Sequence changes in a nanobody modelled against a FimD/PapC C-terminal domain

The target is a FimD/PapC C-terminal domain-containing protein from Enterobacteriaceae.

Target sequence: MADFNTRVGRRVLMTLLYRGLPVPFGAEAKLKEGGSGIVGDDGQVYLTGVPEEGEISVAWSGAKQCTVHYHLAEQPEGASIIMQEEECH

Starting nanobody, numbered sequentially along the chain: QVQLVESGGGLVQAGGSLRLSCAASGIISGIAFSGWYRQAPGKERELVAGIILEIDKPYYADSVKGRFTISRDNAKNTVYLQMNSLKPEDTAVYYCAAYPGIGYEGSYWGQGTQVTVSS

Backbone model:
Amino acid sequence: MADFNTRVGRRVLMTLLYRGLPVPFGAEAKLKEGGSGIVGDDGQVYLTGVPEEGEISVAWSGAKQCTVHYHLAEQPEGASIIMQEEECH
Amino acid sequence: QVQLVESGGGLVQAGGSLRLSCAASGIISGIAFSGWYRQAPGKERELVAGIILEIDKPYYADSVKGRFTISRDNAKNTVYLQMNSLKPEDTAVYYCAAYPGIGYEGSYWGQGTQVTVSS
């Protein structure tokens, strides 16, 4: 078993809301640990290797940005993708 | 190292079609998203279409919905953008991009391919 730096990263489809509205299409969401996702329709962004809790920086045009502080909901073992709504402040 | 090479741009009359290709060379691992951006003179670069590779989920800017289709061929490490019903406002340099998942930094970009739509 190889577990030198085992990180059970989750696959997450987050819905990001800013002031109650979806984060705009094309916004870039960056995990503090590295890696990025691009926001698509309805504020949705797909991220992989996501820690159980952490911080996501989100930015889009017009110098707008916000930060998500998240804690992933517990999922049964074998769950494929976590779907979770987050406020971006 | 990953290199992205776009092709398929050119001059086309309004109403015409073009198919852009983005071929990746080198080792591609950890890529969560691939997409096409465009930049017209004097404008900011904008996302046109993207695809979440692991789940094969595409999404599109409102300005191109119903006209553009993103797809991929994993065997050829290639992402495509089929552009139909082209309009003069689609004129831009189109860039292919790839964004890695967690544990990787930055993004990979092609050099761009010019698309010019004449009226």

All structures and binding effects described here are predicted from computer models, and none is measured.

The first trial makes the change I102Y in the binder's CDR3, where Ile102 packs against target Leu31, Thr48 and Gly49. Set against the starting design, the variant is predicted to bind more strongly, and it becomes the baseline. Tyr102 keeps Leu31 and Gly49, reaches Glu33 and Pro51, and hydrogen-bonds to target Arg7. Binder Tyr99 also gains contact with target Glu28 and Ser36. A longer side chain with a polar tip probably suits this patch of mixed polarity.

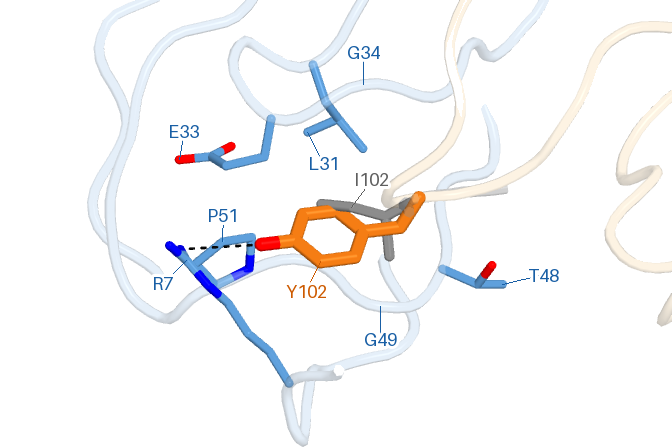
I102Y beside target Arg7, Leu31, Glu33, Gly49 and Pro51, with the old side chain gray, the new one orange and target residues blue. These views use one predicted model apiece and draw its polar contacts as dashes; the text counts only contacts that most of the models share.

The second trial combines I52V, Y99L and E105R. Binder Ile52 rests on target Tyr46, Tyr99 lies across Glu28, Ser36 and Ile38, and Glu105 only grazes Gly34. Versus the baseline, the variant binds worse in the model. Val52 retains Tyr46, Leu99 keeps only Ile38, and Arg105 finds no lasting partner. Reduced coverage at position 99 may contribute, but the changes are not separated here.

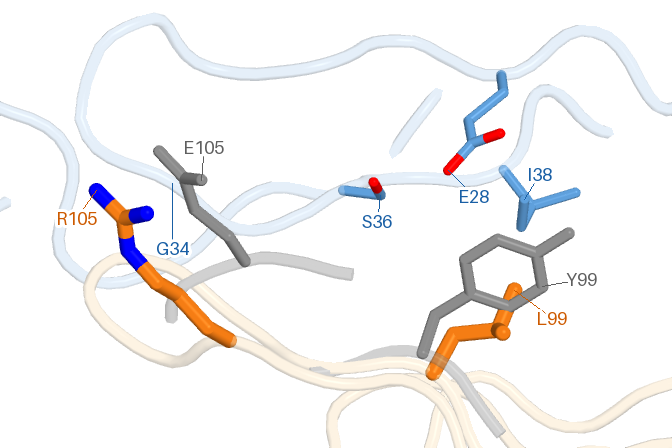
Y99L and E105R with target Glu28, Gly34, Ser36 and Ile38.

The third trial brings together I52L, P100T and Y102K. Besides the contacts of Ile52 and Tyr102, it involves a main-chain hydrogen bond between binder Pro100 and target Ser36. We would expect binding far weaker than the baseline's. The binder shifts, and although Leu52 still meets Tyr46, Thr100 loses Ser36 and Lys102 merely brushes target Gly34 and Gly35. CDR3 appears to have loosened its hold, though no single change can be blamed.

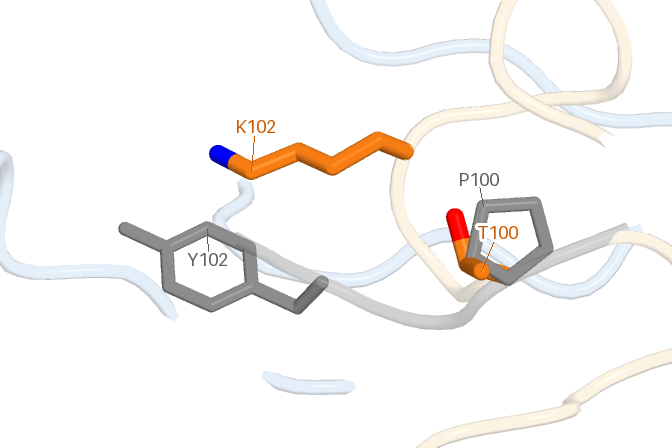
Y102K and P100T, with the earlier binder overlaid on the new pose and no target residue near enough to draw.

The fourth trial, S107F, replaces a CDR3 serine that has no consistent contact with the target. Its predicted effect is to reduce binding. Phe107 reaches target Ile38, but the binder moves, losing the Pro100 bond to Ser36 and the packing of its Ile55 on target Tyr46. Making room for the ring seems to cost more than the new contact returns.

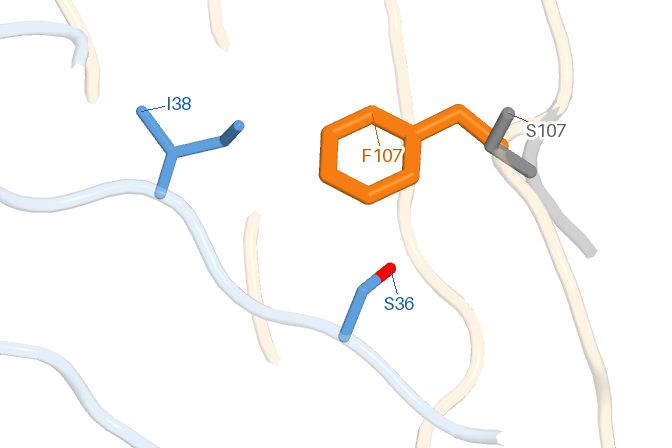
S107F near target Ser36 and Ile38, with the earlier binder overlaid on the new pose.

The fifth trial, Y102G, removes the side chain that spans target Arg7, Leu31, Glu33, Gly49 and Pro51. The computed outcome is essentially no change in binding, and Tyr102 is retained. Gly102 hydrogen-bonds through its main chain to target Thr48. Glycine's flexibility may let the loop trade side-chain packing for backbone pairing.

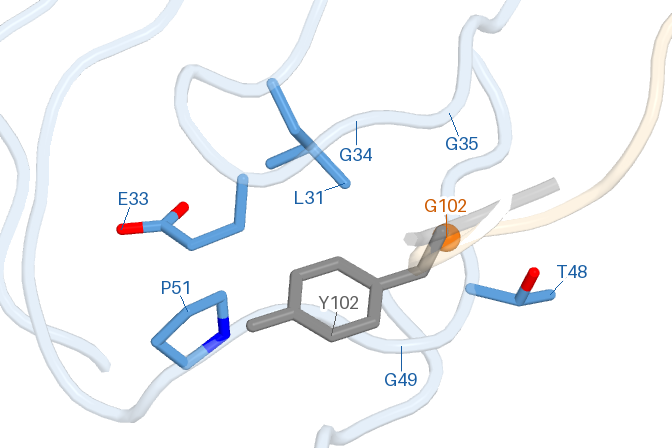
Y102G with target Leu31, Glu33, Thr48, Gly49 and Pro51.

The sixth trial is Y59N in CDR2. Binder Tyr59 packs on target Phe25, Val39 and Gly40 and hydrogen-bonds to the backbone of Ile38. Compared with the baseline, modelled binding is inferior. Asn59 keeps Phe25 and Gly40 but bonds to the backbone of Asp41 instead, and the binder shifts. The shorter side chain probably cannot cover this surface while also reaching Ile38.

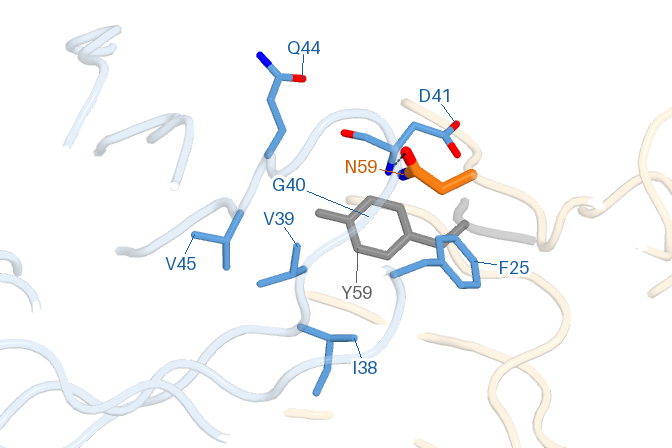
Y59N with target Phe25, Ile38, Val39, Gly40 and Asp41.

The seventh trial, Y99D, alters the binder tyrosine lying on target Glu28, Ser36 and Ile38. The variant is predicted to bind far worse than the baseline. No reliable bound arrangement emerges, so new contacts cannot be assigned. A short, negative side chain would plausibly be ill suited to a place between hydrophobic Ile38 and acidic Glu28.

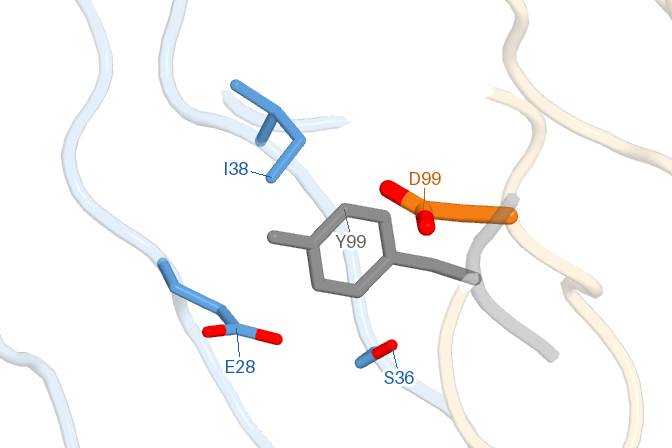
Y99D with target Glu28, Ser36 and Ile38.

The eighth trial, Y102F, deletes the hydroxyl from the binder residue that hydrogen-bonds to target Arg7. Binding is expected to be weaker than the baseline's. Phe102 packs only on target Gly49. The hydroxyl may help seat the ring, leaving phenylalanine with neither that anchor nor glycine's freedom to approach through its backbone.

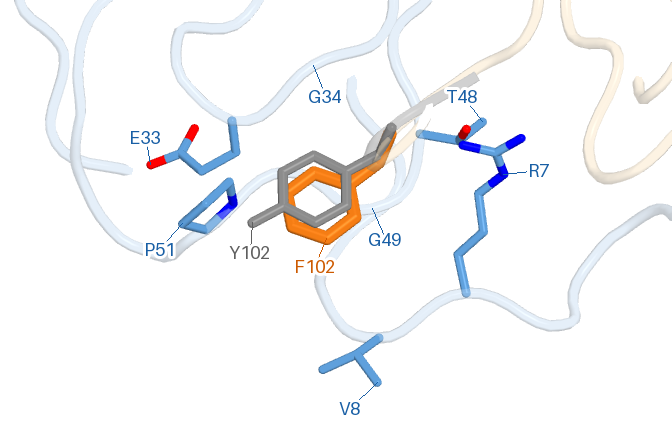
Y102F with target Arg7, Glu33, Gly49 and Pro51.

The ninth trial, Y102L, puts a branched aliphatic side chain in place of the same tyrosine, whose contacts run from target Arg7 to Pro51. This lowers predicted binding. Leu102 scarcely reaches target Thr48 and Gly49, and the binder shifts, separating its Ile55 from target Tyr46. Hydrophobicity alone appears insufficient here.

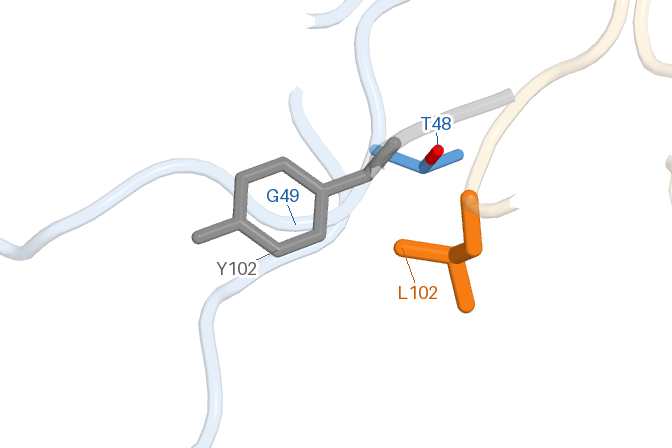
Y102L near target Thr48 and Gly49, with the earlier binder overlaid on the new pose.

The tenth trial is Y104F. Binder Tyr104 touches target Ala2 and shares a main-chain hydrogen bond with Gly35. The computed result is a decline in binding. Phe104 preserves the bond but loses Ala2, a small difference that only partly explains the result.

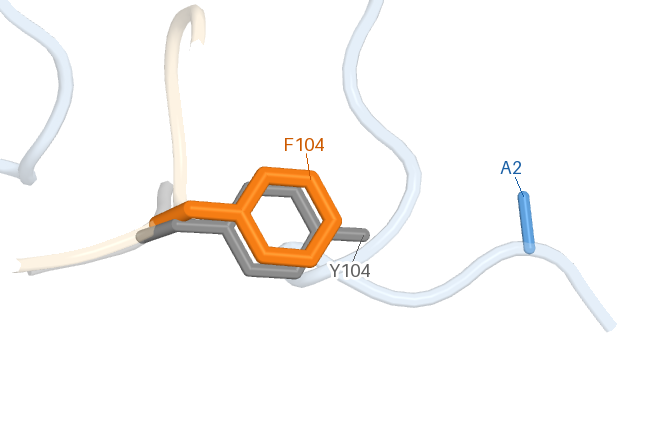
Y104F beside target Ala2.

The eleventh trial, F33V, changes a CDR1 residue that packs on target Ile38. Set against the baseline, the variant is predicted to bind less well. Val33 still touches Ile38, but the surrounding packing rearranges: binder Leu47 reaches Ile38, and binder Ala32 meets target Tyr46 while Ile55 leaves it. The ring may act as a spacer that keeps neighboring residues in place.

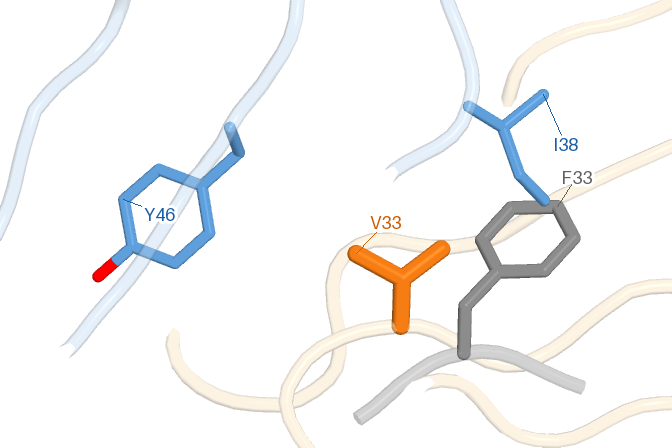
F33V with target Ile38 and Tyr46.

The twelfth trial, F33M, again replaces the binder ring resting on target Ile38. Versus the baseline, modelled binding is much worse. Met33 touches target Gly37 and Tyr46 as well as Ile38, with much the same rearrangement seen for valine. Both results suggest that the flat, rigid shape of phenylalanine matters more than additional contacts, although the contacts do not explain why methionine costs more.

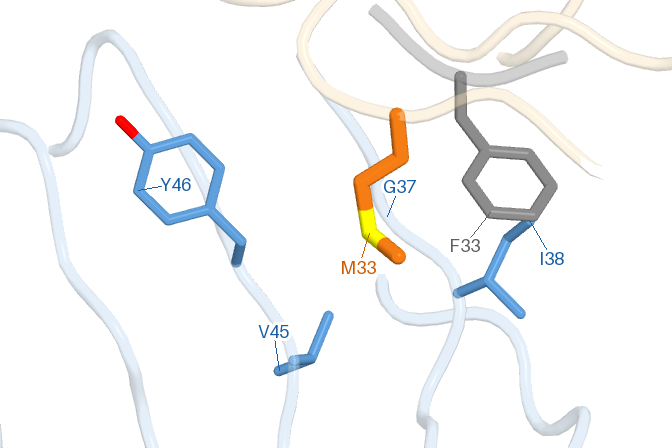
F33M with target Gly37, Ile38 and Tyr46.

The thirteenth trial combines Y59K, P100D and G101S. Binder Tyr59 covers target Phe25, Val39 and Gly40 and bonds to Ile38, Pro100 pairs with Ser36, and Gly101 lightly touches Gly34 and Gly35. We would expect much weaker binding than the baseline's. The model yields no dependable placement for the binder. Disturbing CDR2 and CDR3 together may be responsible, but the individual costs are unknown.

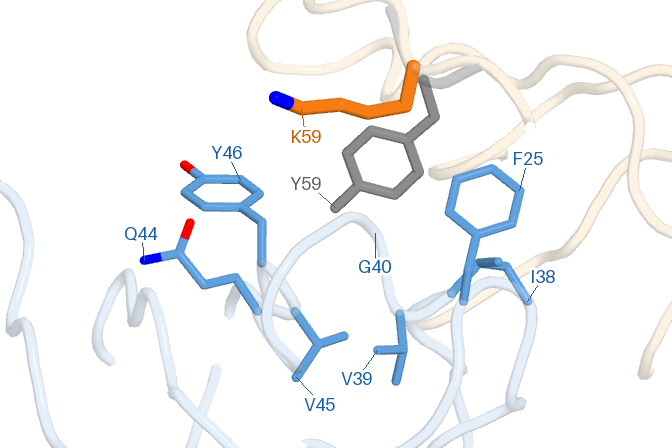
Y59K with target Phe25, Ile38, Val39 and Gly40, the variant overlaid on the earlier design's pose.

The fourteenth trial tests I52V alone, shortening a CDR2 side chain that packs on target Tyr46. It improves predicted binding and becomes the baseline. Val52 keeps the same partner, so the contacts do not explain the gain, though a smaller side chain may fit more comfortably. The decline in the second trial therefore probably arises from Y99L, E105R or both.

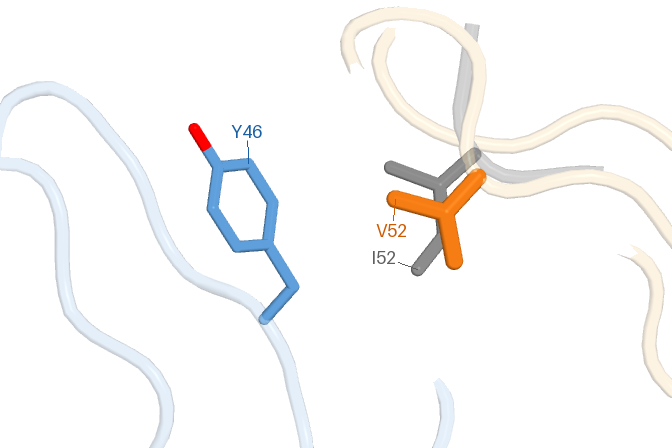
I52V beside target Tyr46.

The fifteenth trial makes the changes E54D, P58L and E105K. Binder Glu54 forms a salt bridge with target Arg11 and both packs on and hydrogen-bonds to Tyr46. Pro58 has no persistent contact, and Glu105 grazes target Gly34. The computed outcome is an improvement in binding, and all three changes are carried forward. Asp54 preserves the glutamate's interactions, Leu58 remains without a partner, and Lys105 brushes target Lys32 and Gly34. Elsewhere, binder Glu44 gains a hydrogen bond to the backbone of target Gly62, and Tyr59 now packs on Ile38. The binder may be slightly better seated, but the gain cannot be assigned to one change.

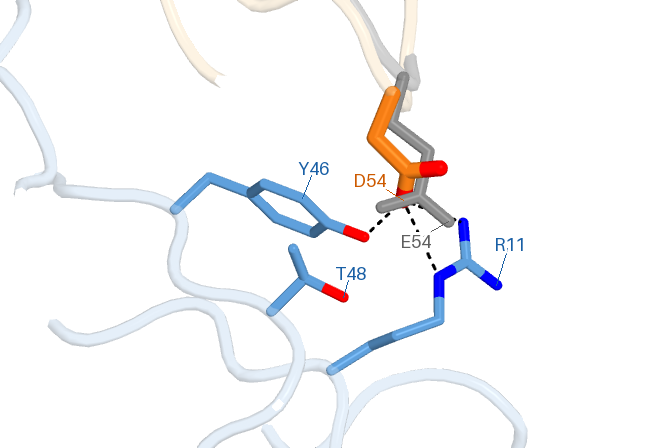
E54D with target Arg11, Tyr46 and Thr48.

The sixteenth trial, Y99M, replaces the binder ring spanning target Glu28, Ser36 and Ile38. Predicted binding is indistinguishable from that of the baseline, which is kept. Met99 touches only Ile38, while binder Ala61 gains target Phe25 and Tyr102 gains target Val50. Hydrophobic cover of Ile38 may be the main requirement here. Since methionine loses the same partners as leucine did, those losses alone are unlikely to explain the second trial.

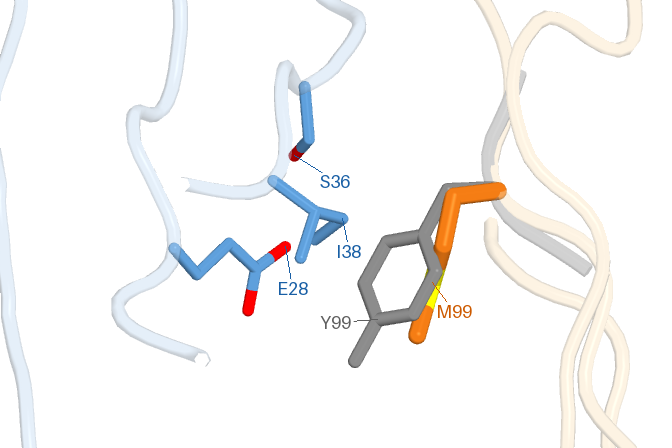
Y99M with target Glu28, Ser36 and Ile38.

The seventeenth trial combines Y99F, P100F and Y102I. Binder Tyr99 lies on target Glu28, Ser36 and Ile38, and Pro100 pairs with Ser36. In this baseline, Tyr102 packs on Leu31, Glu33, Gly49 and Pro51 without the Arg7 bond. The variant binds about equally well in the model and is not adopted. Phe99 and Phe100 preserve their predecessors' contacts, while Ile102 loses Pro51 and binder Gly103 loses its main-chain bond to target Gly34. Because tyrosine outperformed isoleucine earlier, the accompanying changes or the altered baseline may compensate.

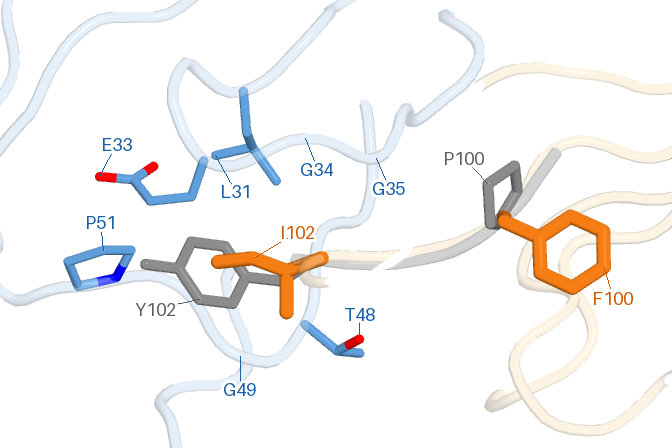
Y102I and P100F with target Leu31, Glu33, Gly34, Gly35, Gly49 and Pro51.

The best design overall is that of the fifteenth trial, carrying I52V, E54D, P58L, I102Y and E105K. It has a confidently modelled interface and is predicted to bind far better than the starting nanobody.

Final sequence: QVQLVESGGGLVQAGGSLRLSCAASGIISGIAFSGWYRQAPGKERELVAGIVLDIDKLYYADSVKGRFTISRDNAKNTVYLQMNSLKPEDTAVYYCAAYPGYGYKGSYWGQGTQVTVSS

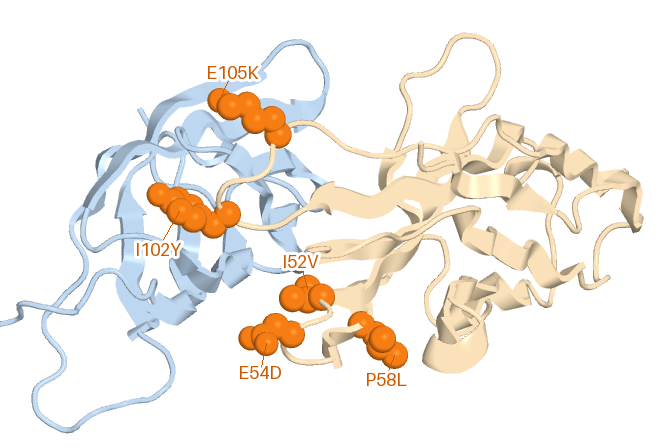
The final complex, with the target pale blue, the binder pale orange and side chains that differ from the start as orange spheres.

The predictions favor a binder that surrounds target Ile38 with Phe33, Tyr59 and an uncharged, largely hydrophobic residue at position 99, where tyrosine and methionine both serve. At target Tyr46 they favor compact Val52 alongside Ile55, with an acidic residue at position 54 also reaching Arg11. CDR3 pairs its backbone with target Gly34 to Ser36 and does well with tyrosine at 104 and at 102, where glycine is a workable alternative. The framework contributes too, with Leu47 on target Phe25 and Gly26, Lys65 paired with Asp41, and Glu44 against Ser61 and Gly62, although these positions are not varied. The predictions disfavor aspartate at 99, valine or methionine at 33, asparagine at 59, leucine or phenylalanine at 102, and phenylalanine at 104 or 107. Added contacts appear to offer little when they displace the packing already around Ile38 and Tyr46.